User: A helix of dihydrofolate reductase presents a phenylalanine that lies against much of my nanobody's CDR3 loop. These are the sequences.

Target: MKCSCFIATSVDGYIATADDSVEWLTTSGKQGVDLGVNADMGFNYYLDTVDCMIMGRKCLEKLASFKLSAEQWPYRDLRIIALTSSLSQVPEGLPAPIELHSGDIQLLVKQLEQDGFKHAYIDGGATITGFLNKQLLNEITTTQAPILLGSGKPLFGLMSKSVAVVNPRAIVYDNDFVQISYTLSYHHN

Starting nanobody: QVQLVQSGGGLVQAGGSLRLSCAASVRFTGNAFMGWYRQAPGKQRELVADISSGGNTNYADSGKGRFTISRDNAKNTVYLQMNRLKPEDTAVYYCHALSVGFLDLDAWGQGTQVTVSS

In silico complex, binder last:
């Protein structure tokens, strides 16, 4: 099963401020630009390529906090698994079913593959790092907002070793956002 | 900081009309919803209407058939036309902008008082 991420960062690699604010994603960049059909920066196309989603507990809790209606739900009908050891129940306020998982992520990926899933959307910095450390992440797409935050929550946490990336693809948007995709290349002993 | 600047509102006699406006300080990326909520004294904030970036509208029952939401994406502005106003429509009205999934946003306007006299 392919596992990938599609996530926005600052130029200097942060996904949020220290207090978990992401307002800078909306306020940065050249204002007044009409991106037309590219207004979502490829997110809808990316969602067409995935058939399940795996997120962290913080992502789940943030998602629940929005109190979304079914019309506002961004993730289609994807099967969604939230990784947590601390939650016993899915938070209220979600218009879609969410499954909780507290076990080994390698076994989760194997089970999803056996169930016929082919491409998982991995969301949340800690979850992405965990997939990297298990050599489970195959592709990274980052969309860089044109801002240096200087501090905050990094996209990548503590990694057991460096991981090479290959096959770059890049899109420069008219509002100064830059999207870069890489394939991860793991070296095995 | 994203700012939602509201205009309109005020005092009107029952049966009258008001138009609320809300302009965002930035042009949103993604599939942002814009809408209006209201809060009467002693009540919870409730949805009045919202509109997607593609123009799909959703109305609460309390204003259905009397209220019309519209959006000008070029001006980053949402409008609420309120007709045949009733005293029960008296509340503080809040503009809301919401985008979730990729480029998350949850912003509120400052509020504007609408008072409908009998």
């Amino acid at each position: 099963m392919k596992c990938s991420c599609f996530i926005a960062t600052s130029v200097d690699g942060y996904i949020a401020t220290a207090d978990d604010s992401v307002e800078w994603l909306t306020t940065s960049g050249k204002q007044g630009v009409d991106l037309g059909v590219n207004a979502d920066m490829g997110f809808n196309y990316y969602l067409d390529t995935v058939d399940c989603m795996i997120m962290g507990r913080k992502c789940l809790e943030k998602l629940a906090s929005f109190k979304l209606s079914a019309e506002q739900w961004p993730y289609r009908d994807l099967r969604i698994i939230a990784l947590t050891s601390s939650l016993s129940q899915v938070p209220e306020g979600l218009p879609a079913p969410i499954e909780l998982h507290s076990g080994d992520i390698q076994l989760l990926v194997k089970q999803l593959e056996q169930d016929g899933f082919k491409h998982a959307y991995i969301d949340g910095g800690a979850t992405i790092t965990g997939f990297l450390n298990k050599q489970l992440l195959n592709e990274i797409t980052t969309t860089q907002a044109p801002i240096l935050l200087g501090s905050g929550k990094p996209l990548f946490g503590l990694m057991s070793k460096s991981v090479a990336v290959v096959n770059p693809r890049a899109i420069v948007y008219d509002n100064d956002f830059v999207q870069i995709s890489y394939t991860l290349s793991y070296h095995h002993n | 900081q994203v700012q939602l600047v509201q205009s309109g509102g005020g005092l009107v006699q029952a049966g009258g009309s008001l138009r609320l406006s809300c302009a965002a300080s930035v042009r949103f990326t993604g599939n942002a919803f814009m809408g209006w909520y209201r809060q009467a004294p002693g009540k919870q904030r409730e949805l009045v209407a919202d509109i997607s970036s593609g123009g799909n509208t959703n109305y609460a029952d309390s204003g259905k058939g009397r209220f019309t939401i519209s959006r000008d994406n070029a001006k980053n502005t949402v409008y609420l036309q309120m007709n045949r106003l009733k005293p029960e429509d008296t509340a503080v009205y809040y503009c809301h902008a919401l985008s979730v999934g990729f480029l998350d946003l949850d912003a509120w306007g400052q509020g504007t008082q609408v008072t409908v006299s009998s």

How do they fit together?

Reply: Nothing here is measured in a lab; both the structures and the effect of each swap are computed predictions. Numbering runs sequentially along each chain, without an antibody scheme.

That phenylalanine is target F66, met by binder L98, V100, D104 and D106. Binder F102 reaches target F6, I7, A8, F43 and T143, while CDR1 follows the target from T26 to A39. Each candidate is built on and compared with the template, meaning the best design so far.

User: Is L98D in the binder favourable or unfavourable for binding?

Reply: Strongly unfavourable, by prediction. The CDR3 leucine rests against target F66, L68 and Q72, and with aspartate there is no reliable placement of the binder. Burying a charge beside those hydrophobic side chains is probably costly.

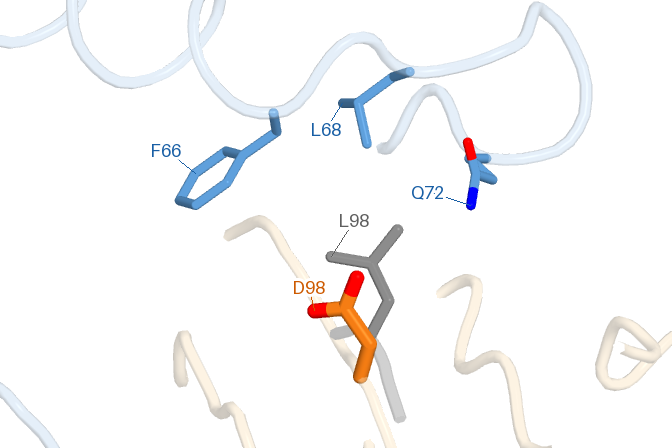
L98D beside target F66, L68 and Q72, with the old side chain gray, the new one orange and target residues blue. Throughout, dashed lines are the polar contacts of just the one model drawn; a bond that most other predictions lack is treated as absent in the text.

User: Up, down or flat: where does R27H take binding?

Reply: Flat, as modelled. In CDR1, arginine leans on target D34, while histidine lies along G32, V33 and D34. Binder D50 also comes near the like-charged target E71. Nothing is gained overall, so the template stays.

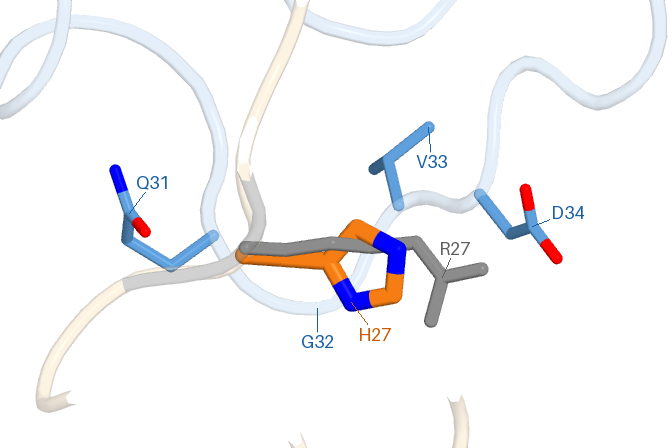
R27H beside target Q31, G32, V33 and D34.

User: Say L98S goes in. Gain, loss or no real change?

Reply: A predicted loss. Serine gives up target F66 and L68 and only grazes Q72. Elsewhere, target T26 trades binder V2 for L105. The setback is milder than with aspartate, suggesting that losing leucine's bulk hurts and adding a negative charge hurts further.

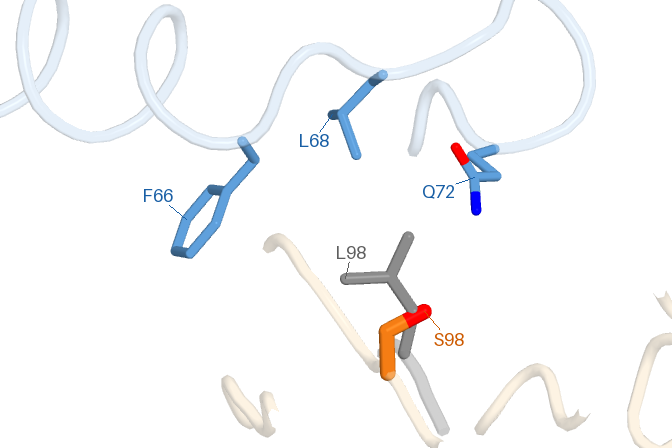
L98S with target F66, L68 and Q72.

User: Is binding preserved, improved or reduced after G30P+F33I?

Reply: Reduced, in the prediction. Binder G30 makes a backbone hydrogen bond with the backbone of target A39; proline, which has no amide hydrogen, merely rests there. Binder I33 keeps target Q72 but loses E71, and binder V2 loses its hydrogen bond to target E23. Either swap could be responsible.

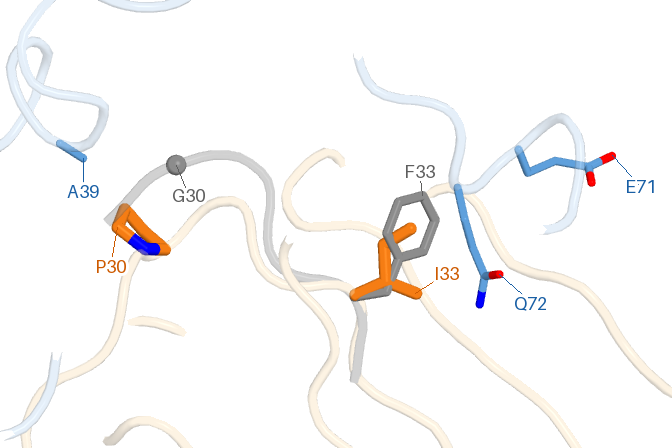
G30P+F33I near target A39, E71 and Q72, with the old binder laid onto the new pose.

User: Does A32M give the target a stronger partner than the template?

Reply: No, an equivalent one is expected. Neither side chain settles against the target from this CDR1 position, which may explain the tolerance. Binder L105 picks up target T26, while binder V2 loses its bond to target E23 and binder L98 leaves target L68. The swap is not kept.

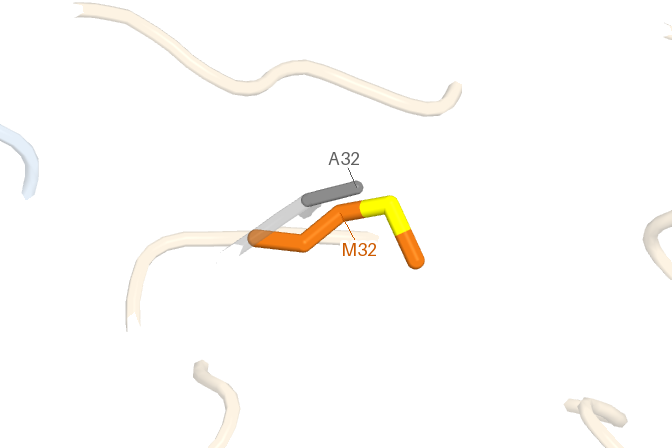
A32M, with no target residue close enough to draw.

User: Is F102K favourable or unfavourable?

Reply: The prediction is very unfavourable. The binder's ring sits among target strand residues F6, I7, A8 and T143 and helix residue F43. With lysine, no dependable complex emerges. This largely nonpolar pocket seems a poor home for a flexible, charged side chain.

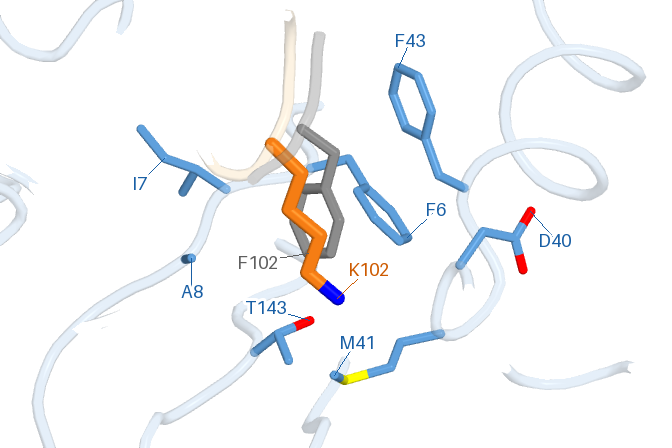
F102K among target F6, I7, A8, F43 and T143.

User: Does binding go up, down or stay flat with F33I+S52T+L103S+D104G?

Reply: Far down, as computed. Binder G104 loses aspartate's salt bridge to target K62 and only brushes F66. Binder S103 and I33 keep faint contact with target L25 and Q72 respectively, and binder position 52 has no steady partner either way. Binder T29 gains contacts with target L25 and F177, but trimming several interface side chains together probably outweighs that.

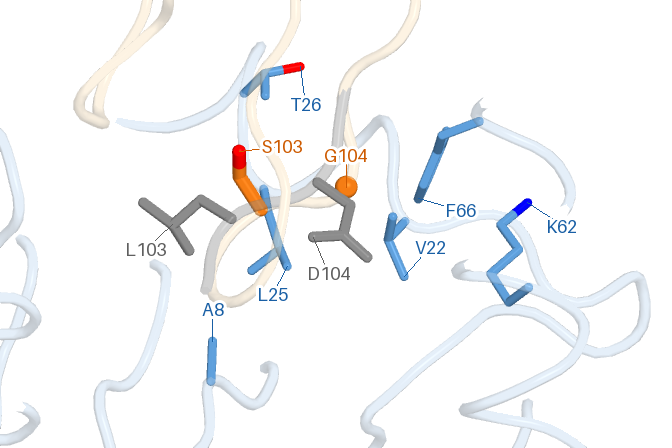
L103S+D104G near target V22, L25, T26, K62 and F66.

User: Suppose the swap is T29Y. Gain, loss or no real change?

Reply: A predicted gain. The CDR1 threonine only skims target L35, A39, M41 and N175. Tyrosine packs against them and hydrogen bonds to the backbone of target V33, while binder N58 meets target E71. The larger ring with its polar tip appears to fill space that threonine leaves open. This candidate becomes the template.

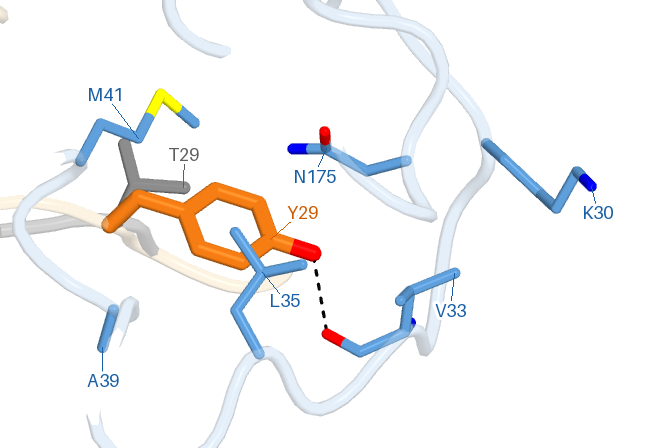
T29Y with target V33, L35, A39, M41 and N175.

User: Following Y29W+L98K+F102V+L105R, is binding preserved, improved or reduced?

Reply: Greatly reduced, by prediction. The binder has no trustworthy pose, so its new contacts cannot be read. The swaps remove the Y29 hydroxyl, shrink the pocket-filling F102, and put charges where binder leucines meet target F66 and T26. Any of these could contribute.

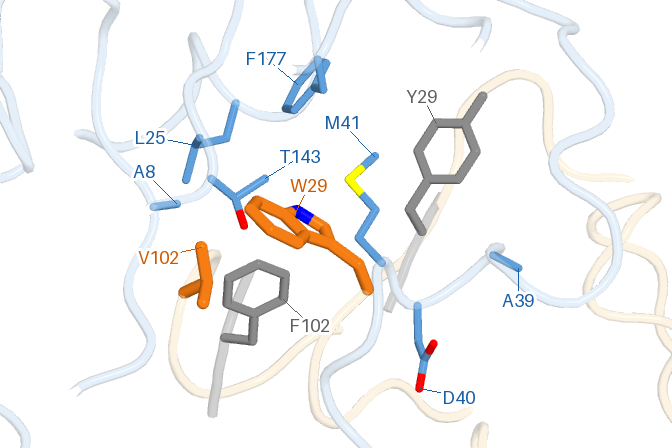
Y29W+F102V near target A8, A39, M41 and T143.

User: Would L103Y+D106E make a stronger partner?

Reply: No, a comparable one, as modelled. Binder Y103 keeps target L25 and exchanges M41 for T26, and binder E106 lies on target F66 as aspartate does. Binder N31 and G101 gain hydrogen bonds to target Q72 and Y75, but losses include the salt bridge from binder R27 to target D34. The changes seem to cancel, and the template stands.

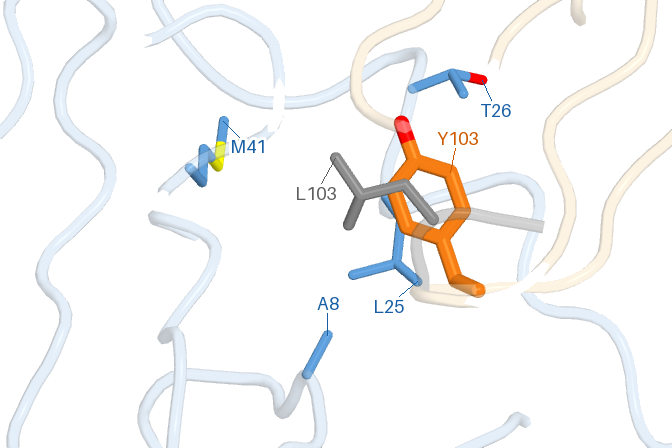
L103Y with target A8, L25, T26 and M41.

User: How about F28Y+N58D+L98G+D104I: favourable or unfavourable?

Reply: Highly unfavourable, the prediction says. Binder G98 has no side chain to offer target F66, L68 and Q72. Binder Y28 leaves target T26, binder D58 leaves target E71, and binder I104 trades the salt bridge with target K62 for contact with V22. Losing binder L98 is a plausible cause given the single swaps there, though it is not isolated here.

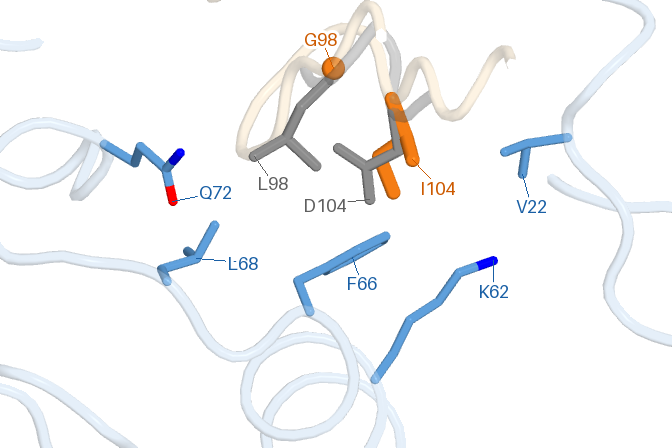
L98G+D104I near target V22, K62, F66, L68 and Q72.

User: Up, down or flat for G30I?

Reply: Predicted binding goes down. Glycine's backbone hydrogen bond to target A39 disappears, and isoleucine hardly reaches A39 or D40. Nearby, binder R27 and F28 lose contacts with target V33 and T26. As with the proline candidate, this suggests that glycine lets the loop approach the target backbone.

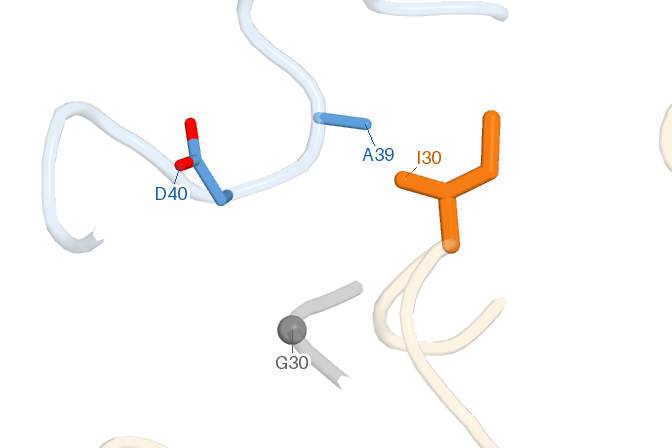
G30I beside target A39 and D40, with the old binder laid onto the new pose.

User: With F28H, is there a gain, a loss or no real change?

Reply: A loss, as computed. Histidine still touches target T26, but neighbouring binder Y29 loses its hydrogen bond to target V33 and its packing against L35 and A39. Phenylalanine may help hold CDR1 in the shape that seats the tyrosine.

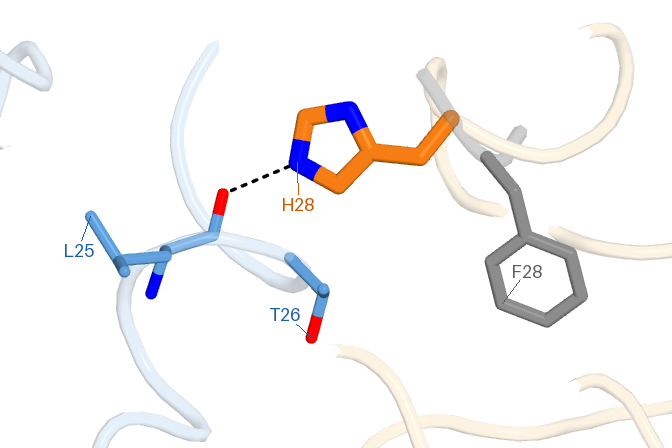
F28H beside target L25 and T26.

User: Does L103Y+D104I+L105V+D106E preserve, improve or reduce binding?

Reply: It is predicted to improve it. Binder I104 gives up the salt bridge to target K62 and lies against F66. Binder V105 keeps target T26 and adds V22, while binder Y103 and E106 stay on target L25 and F66.

Since L103Y+D106E alone looks neutral, the benefit plausibly comes from nonpolar packing at binder positions 104 and 105, perhaps helped by their neighbours. All these swaps enter the template.

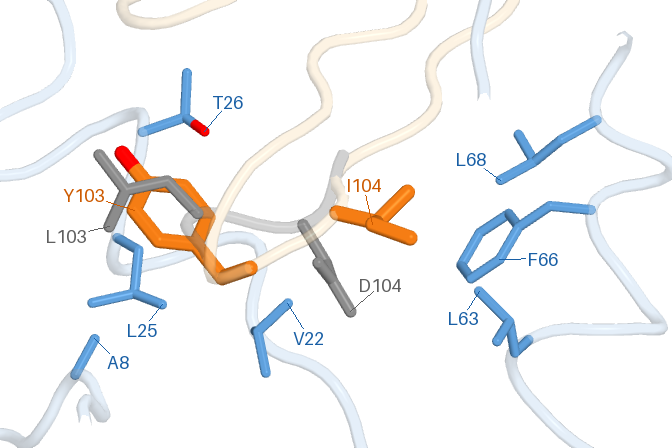
L103Y+D104I near target V22, L25, T26, L63 and F66.

User: Does A32N+S99K give the target a stronger partner?

Reply: Yes, a stronger one is expected. Neither position has a steady target contact before or after. Binder R27 gains a backbone hydrogen bond to target Q31, binder Y29 shifts from target A39 and M41 toward V33, and binder D50 nears the like-charged target E71. These mixed changes do not clearly explain the result. Both swaps carry forward.

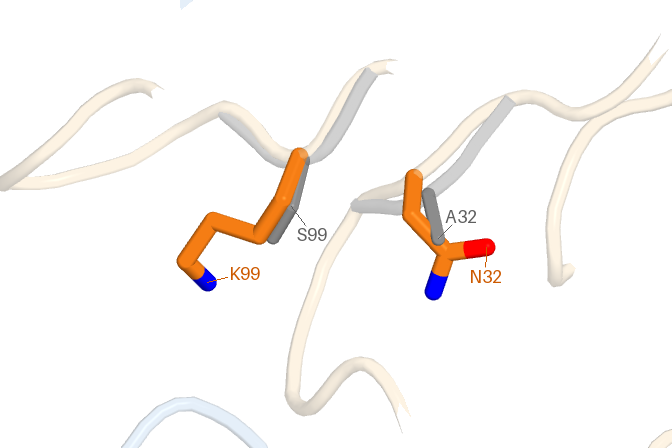
A32N+S99K, with no target residue close enough to draw.

User: Is F33R+L98N favourable or unfavourable?

Reply: Sharply unfavourable, as modelled. Binder R33 keeps target Q72 but loses E71, despite their opposite charges. Binder N98 hydrogen bonds to target Q72 but leaves L68. A polar contact seems a poor substitute for hydrophobic packing here, although the swaps cannot be separated. The template stays.

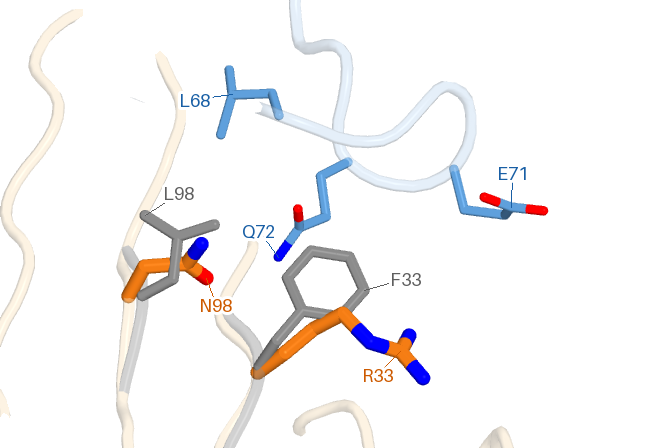
F33R+L98N beside target L68, E71 and Q72.

User: Which design comes out best, and what does this target want?

Reply: The best carries T29Y+A32N+S99K+L103Y+D104I+L105V+D106E. It is predicted to bind far better than the start, with a confidently modelled interface.

Its sequence: QVQLVQSGGGLVQAGGSLRLSCAASVRFYGNNFMGWYRQAPGKQRELVADISSGGNTNYADSGKGRFTISRDNAKNTVYLQMNRLKPEDTAVYYCHALKVGFYIVEAWGQGTQVTVSS

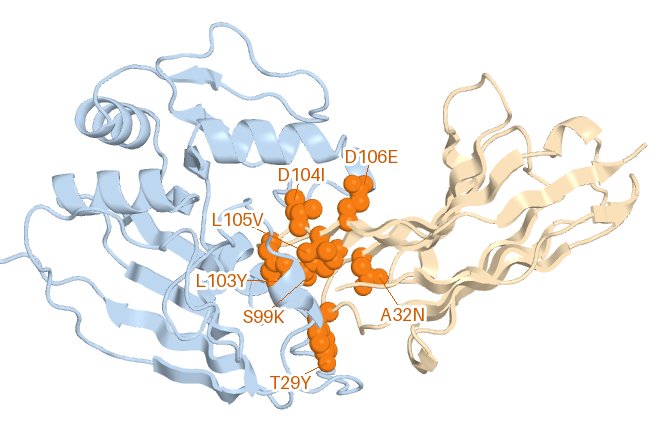
The whole final complex, with the target pale blue, the binder pale orange and side chains that differ from the start as orange spheres.

In the binder's CDR3, the predictions favour hydrophobic anchors: phenylalanine at 102 in the pocket around target F6 and F43, and leucine at 98 against target L68 and Q72. As a group, binder Y103, I104, V105 and E106 suit the surface formed by target V22, L25, T26 and F66.

In CDR1, they favour tyrosine at 29 reaching the backbone of target V33, phenylalanine at 28 beside it, and glycine at 30 against target A39. Binder F33 looks worth keeping, though it is never changed alone, and A32N+S99K helps as a pair for unclear reasons.

The predictions argue against small, polar or charged residues at binder position 98, lysine at 102, histidine at 28, bulk at 30, and shrinking several interface side chains at once.